# Nanobody variants against a Staphylococcus massiliensis acetyltransferase

The target is a GCN5-related N-acetyltransferase from Staphylococcus massiliensis.

Target sequence: MLKIADTKEALNHCFEIRKQVFVDEQGVPPSLEIDQYEDEATHVLLTEYGCPIATGRFREYKDGIKIERVAVIKSHRKLGLGKKVLDYIEYQAKSNNKTKFYLNAQTQAIPFYESLGYYKYGDVFKDAGISHYAMVKEA

Starting nanobody, numbered sequentially along the chain: EVQLVESGGGLVQPGGSLRLSCAASGGTFSKLVLGWFRQAPGKEREFVAAILVRTGYTAYADSVKGRFTISADNSKNTAYLQMNSLKPEDTAVYYCAKIKEKDSYDWGQGTLVTVSS

Modelled complex:
């Protein structure tokens, strides 16, 4: 079940998924994983059978939204759940008349986002020691 | 702009405890992401702990897990760092910070903690 995480409990589930994926697995320093945008962003949570399994967040950015922190726990990858999170975020944004979707993709995830209609722009850059490209989709 | 003032530093023996305070003003405390960092002489400033004040979510550096606890009190606009089982390697100037993005912070002035026999 996908939902907006608007309770303390649901938000903390989002942060625990991000800790598992970005901090524990990818080695992102904890000081860089949480930031000032946590309050203004809208967080989404995917649960199955009461278990938190995927998350993402979005916030207003330029002429659209910025999608960030998309994560699926390792045991549930390659089941299309990242796409489900992104589709839900895009739907929420379109409901508020936002039709341009920005994100920064880790280099290894670029083919995934390209398959969803995103295209990269600008030059490669590092964020938290990991190579990224900016990407955008217009719906 | 948020102003941060640390207090509670001092001299303590190994195995001892100390509580640092970070009083915040000039913003909305409940919306802050606050952290503690420390800098030993001749070393770079390093992350210690952070709290999302709104939710109570906390994060810790591996070197302090189980010994240090970060907390926040909305009624006093103050974050705390409870430091237990202190070791000589915990000796540093401790800084409270508003965590922003991409290694961007608003810093307090720092408070010295010395752990020695």

All structures here, and every call on whether binding goes up, goes down or holds, are computed rather than measured.

## V33->W

The binder's V33, in CDR1, rests against I34 in a target loop. With tryptophan there, predicted affinity falls sharply relative to the starting design. No reliable binding pose emerges, so there are no new contacts to inspect. My guess is that the indole needs more room than this site offers.

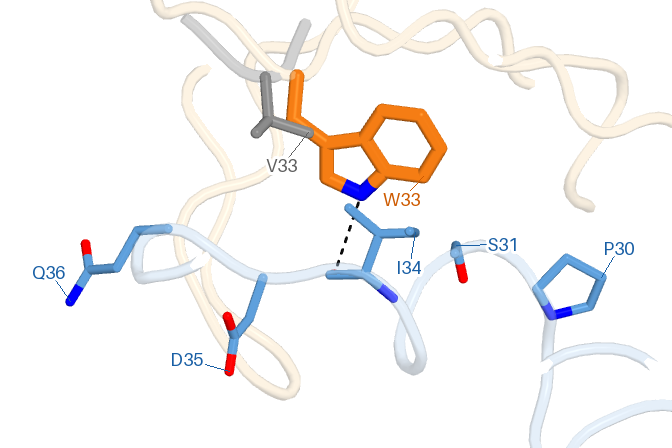
V33->W near target P30, S31, I34, D35 and Q36, with the old side chain gray, the new one orange and target residues blue. The close-ups each come from a single predicted structure, whose polar contacts are dashed; the description keeps to bonds found in a majority of the models.

## R54->L/Y57->S

In CDR2, R54 forms a salt bridge with target D39 and hydrogen-bonds to the E38 backbone, while Y57 lies against the target's helical F15 and E16. This variant is predicted to be a much weaker binder than the starting design. Its placement on the target is uncertain. Giving up both a charge pair and an aromatic ring could explain that, but I can't separate them.

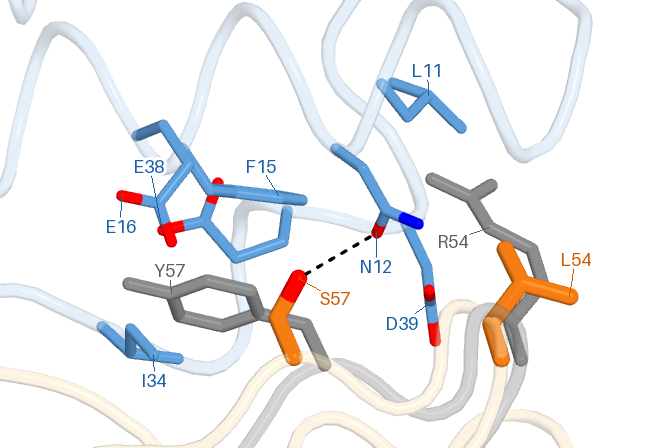
R54->L/Y57->S, with target F15, E16, E38 and D39.

## T55->E/Y57->K

CDR2's T55 touches target L11 and hydrogen-bonds to N12, and Y57 covers target F15 and E16. In this variant, the modelled interaction is greatly weakened. Again there is no trustworthy pose. Both replacements put charges beside a partly hydrophobic helix face, which is probably costly.

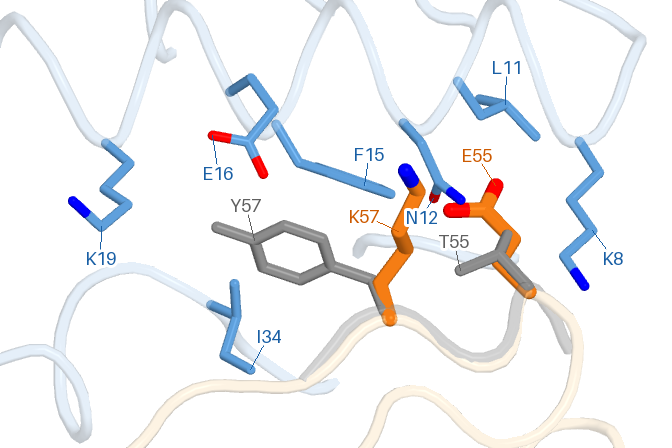
T55->E/Y57->K laid onto the earlier design's pose, with target L11, N12, F15 and E16.

## T55->V

Here the binder's T55, with its contact to target L11 and hydrogen bond to N12, changes alone. When valine is introduced, predicted binding improves, making this the best design so far.

V55 loses the hydrogen bond but touches both L11 and F15. Valine is essentially threonine with a methyl in place of the hydroxyl, so I infer that nonpolar contact is worth more here than that bond.

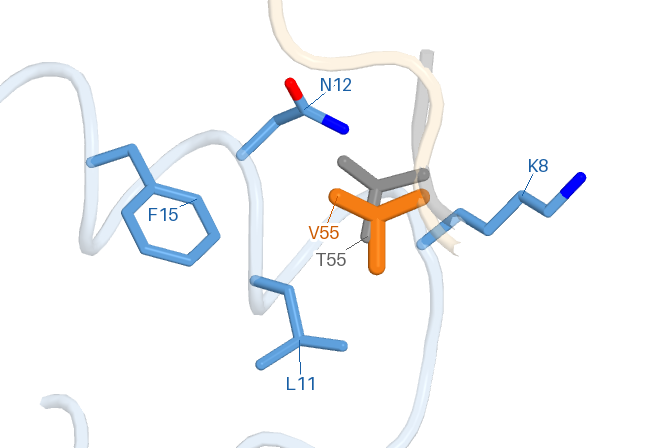
T55->V beside target K8, L11, N12 and F15.

## Y57->F/Y105->H

In the best design so far, Y57 contacts target F15, and CDR3's Y105 only grazes target S31 and L32. The way I read the prediction, this pair is a large loss for binding.

F57 touches target F15 and E16, and H105 remains marginal at S31. Elsewhere, the binder's R54 loses its packing against D39, and K100 loses its backbone hydrogen bond to target Q36. That suggests a wider disturbance, which could come from either replacement.

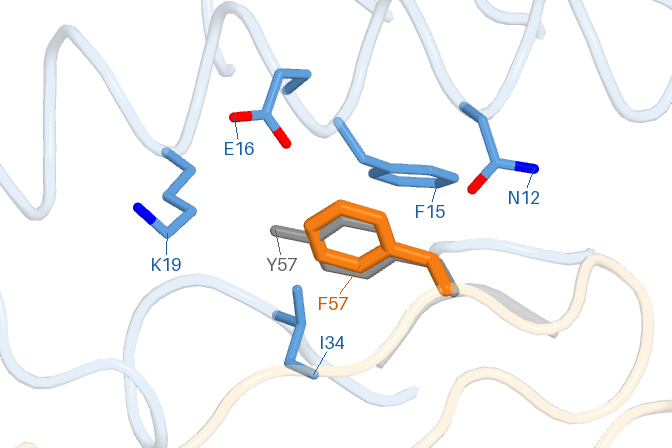
Y57->F near target N12, F15, E16 and K19.

## V55->I/D103->G

The binder's V55 sits against target L11 and F15, and D103 in CDR3 contacts target L32. For this variant, computed affinity rises, and it becomes the best design so far.

I55 keeps both contacts and reaches target K8 as well, while G103 hardly meets L32. The extra nonpolar surface may help, as may removing a carboxylate from beside a leucine. Neither replacement is tested alone.

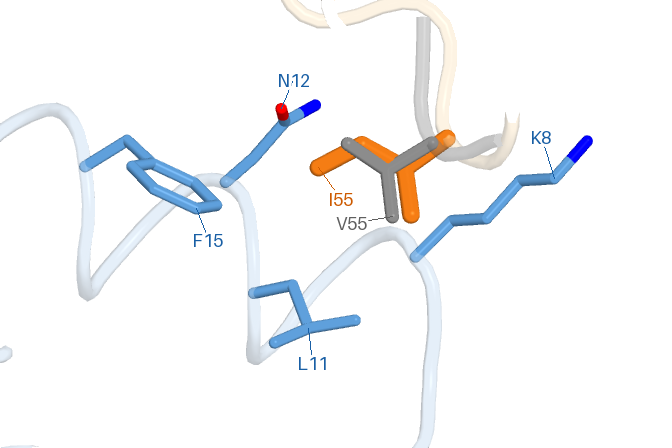
V55->I beside target K8, L11, N12 and F15.

## V33->S/I55->V/K102->R

V33 touches target I34, and I55 spans target K8, L11 and F15. CDR3's K102 only skims target L32, N104, F125 and D127. Built from the best design so far, this variant is expected to bind far more weakly.

S33 hydrogen-bonds to the target's D35 backbone, and V55 gives up K8 but gains a backbone hydrogen bond to N12. R102 forms a salt bridge with target D127 while approaching the target's R69. Repulsion between the arginines is one possible cause, but the contacts don't settle it.

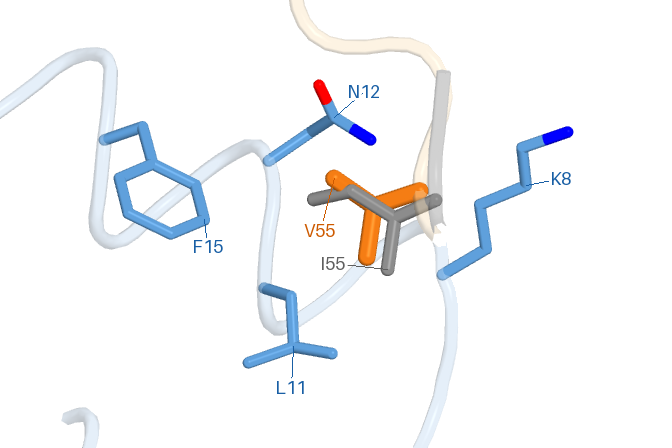
I55->V near target K8, L11, N12 and F15.

## K31->S/Y57->F

CDR1's K31 lies against target D39, and Y57 against target F15 and E16. With both replaced, the predicted interaction is much weaker than in the best design so far.

S31 of the binder scarcely reaches D39, and F57 retains only F15. A new backbone hydrogen bond from I55 to target K8 apparently doesn't compensate. Removing a positive charge near an acidic patch may matter, as may the lost hydroxyl.

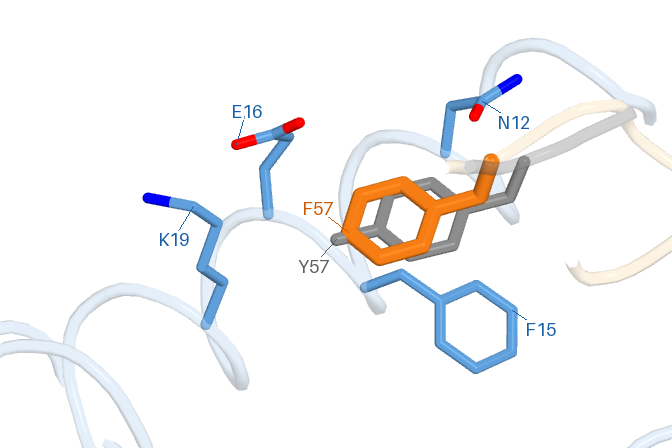
Y57->F with target N12, F15, E16 and K19.

## E101->G

E101, in CDR3, both leans on and hydrogen-bonds to the target's loop residue Y37. When glycine is introduced into the best design so far, modelled binding drops steeply.

G101 makes a backbone hydrogen bond to target Q36, but the Y37 contacts are gone. This single replacement suggests that the glutamate side chain is an important anchor, though glycine may also loosen the loop.

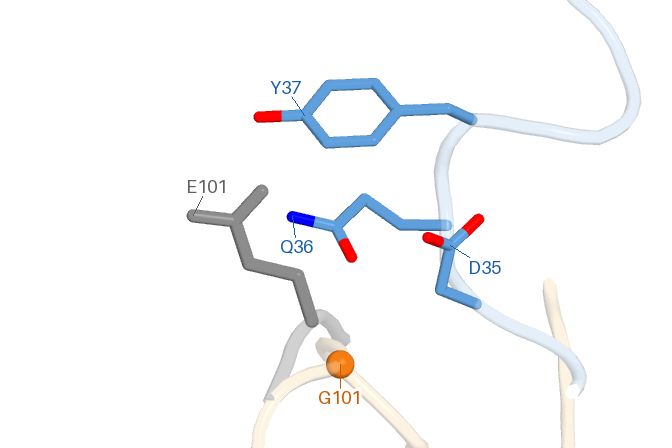
E101->G near target D35, Q36 and Y37.

## V33->S/L52->I/I55->V

V33 touches target I34, CDR2's L52 sits among target F15, I34 and E38, and I55 contacts target K8, L11 and F15. I read this combination as a predicted gain for binding, and it is now the best design so far.

S33 hydrogen-bonds to the target's D35 backbone, I52 keeps leucine's partners, and V55 lets go of K8. The binder's Y57 and I99 now meet I34, and I99 also reaches D35, so the target loop seems more snugly held. V33->S and I55->V fared badly alongside K102->R, which suggests that R102 hurts, I52 helps, or both.

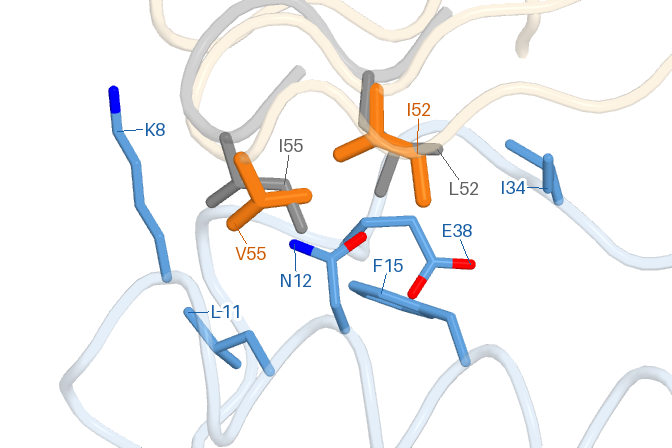
L52->I and I55->V among target L11, F15, I34 and E38.

## V55->E

The binder's V55 rests on target L11 and F15. For the glutamate variant, predicted affinity falls relative to the best design so far.

E55 still touches both, but its charge sits close to target D39. The binder's Y57 gains a hydrogen bond to E16, while I99 loses I34. A carboxylate likely suits this spot poorly, given hydrophobic neighbors and a nearby acid.

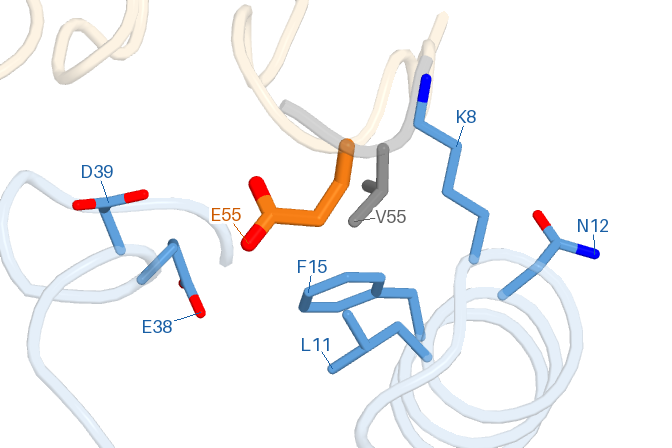
V55->E with target L11, F15, E38 and D39.

## Y57->F/A59->N/I99->M

Y57 contacts target N12, F15 and I34, CDR2's A59 just brushes target P30 and I34, and CDR3's I99 lies against target I34 and D35. This variant is predicted to be neither stronger nor weaker, so the best design so far stays.

F57 touches target F15, E16, K19 and I34, and N59 also meets K19. M99 shifts to target S31, and backbone hydrogen bonding to Q36 passes from the binder's K100 to M99 and E101. These look like even trades, and the hydroxyl at 57 appears dispensable in this setting.

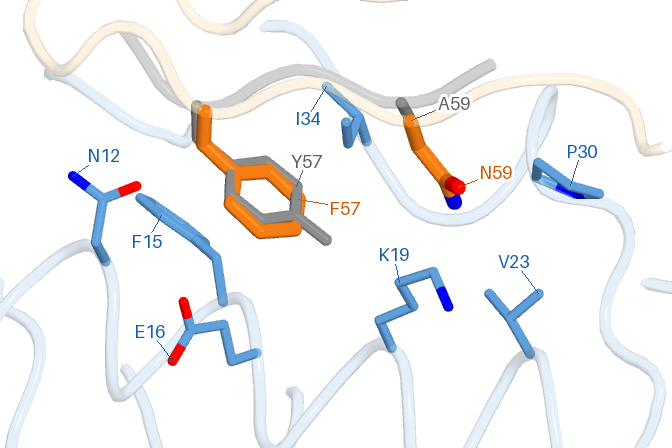
Y57->F and A59->N near target F15, E16, K19, P30 and I34.

## S33->N

The binder's S33 hydrogen-bonds to the backbone of target D35. In the asparagine variant, the computed interaction is severely weakened.

N33 keeps that bond and adds contact with target I34, and V55 reaches K8. However, the binder's I52 loses E38 and K100 loses its backbone bond to Q36. The larger side chain probably nudges the target loop out of position, which would fit the tryptophan result too.

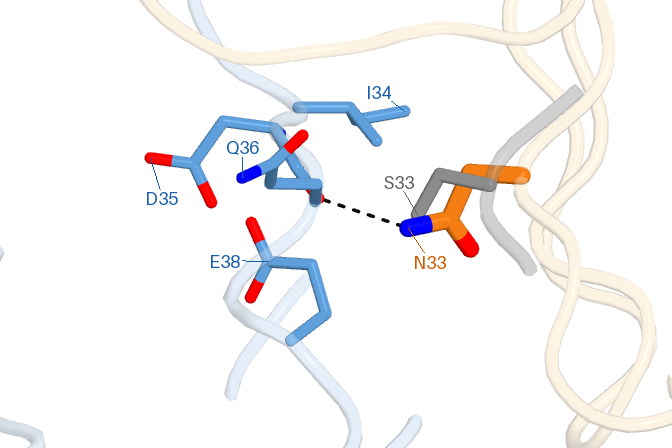
S33->N beside target I34, D35, Q36 and E38.

## R54->F

The binder's R54 lies against target D39 and forms a salt bridge with it. When phenylalanine is introduced, predicted binding improves, giving a new best design so far.

F54 contacts target L11, E38 and D39, and neighboring V55 picks up K8. An exposed salt bridge often contributes little because water competes for both charges. A ring that covers L11 and the aliphatic parts of the acidic residues plausibly offers more.

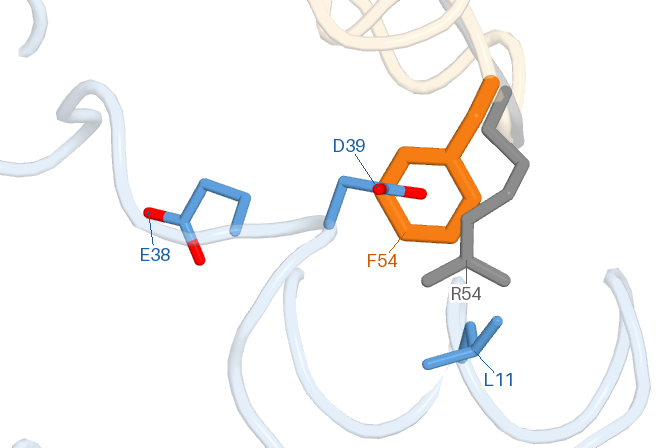
R54->F with target L11, E38 and D39.

## I52->L/F54->R/E101->G

I52 touches target F15, I34 and E38, F54 covers target L11, E38 and D39, and E101 holds target Y37. As I see it, the three replacements amount to a heavy predicted loss.

L52 keeps the same partners and R54 regains the D39 salt bridge, but G101 only grazes target D35 and Q36. The binder also loses V55's contact with K8, I99's with I34 and K100's backbone bond to Q36. The single replacements already tried at 54 and 101 suggest that both contribute, while the role of 52 is unclear.

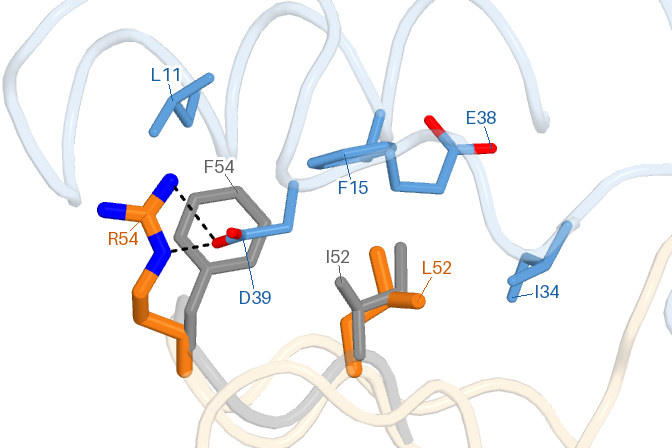
I52->L and F54->R among target L11, F15, I34, E38 and D39.

## F54->Y

The binder's F54 spans target L11, E38 and D39. With tyrosine, expected affinity falls relative to the best design so far.

Y54 keeps those contacts and even hydrogen-bonds to the E38 backbone, but V55 loses target K8. Accommodating the hydroxyl may shift CDR2 or cost more in desolvation than the bond returns.

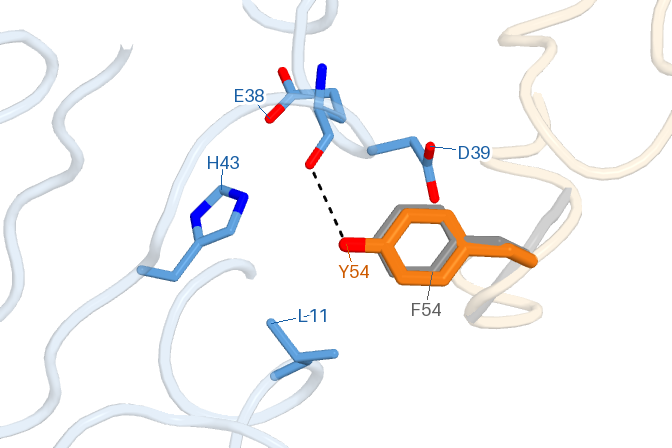
F54->Y near target L11, E38, D39 and H43.

## I52->K/I99->N

The binder's I52 nestles among target F15, I34 and E38, and I99 also touches I34. Compared with the best design so far, this variant is predicted to bind much more weakly. It has no dependable pose. Putting a charge and an amide around I34 probably spoils a hydrophobic cluster, though either could be responsible.

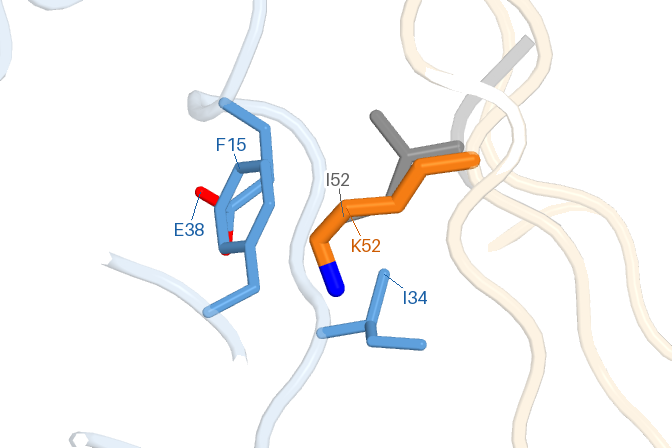
I52->K with target F15, I34 and E38.

## What this target wants from a binder

The best design overall is the R54->F variant, which carries V33->S/L52->I/R54->F/T55->V/D103->G relative to the start. Its modelled interface is confident, and it is predicted to bind far better than the starting nanobody.

Final sequence: EVQLVESGGGLVQPGGSLRLSCAASGGTFSKLSLGWFRQAPGKEREFVAAIIVFVGYTAYADSVKGRFTISADNSKNTAYLQMNSLKPEDTAVYYCAKIKEKGSYDWGQGTLVTVSS

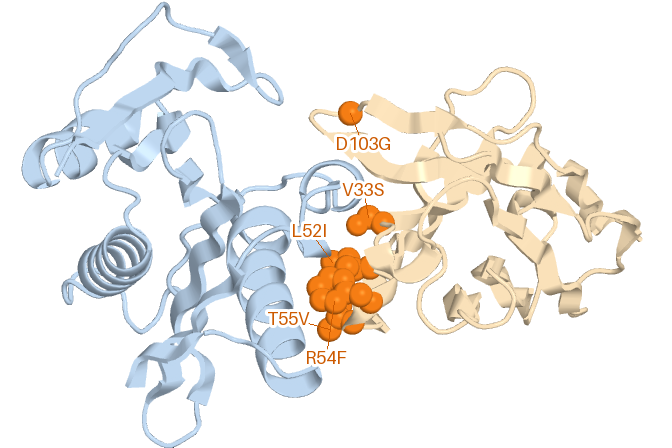
The final complex, with the target pale blue, the binder pale orange and side chains that differ from the start as orange spheres.

The predictions favor a largely hydrophobic CDR2 over target L11, F15 and I34. That means an aliphatic residue at binder position 52, phenylalanine at 54, valine or isoleucine at 55, and an aromatic ring at 57, although 52 and 57 never change alone.

Along the target's loop from I34 to Y37, they favor a small residue at binder position 33, where serine can bond to the D35 backbone, and glutamate at 101 for Y37. The binder's I99 covers I34, and K100 pairs backbone to backbone with Q36. Framework F37 and F47 meet the target around P30 and S31, but neither is varied.

The predictions argue against bulk at 33, a negative charge at 55, a hydroxyl on the ring at 54 and glycine at 101. Less certainly, they disfavor charged or small polar residues at 52, 57 and 99. An added hydrogen bond or salt bridge is no guarantee of better predicted binding here, so check what happens to the surrounding packing.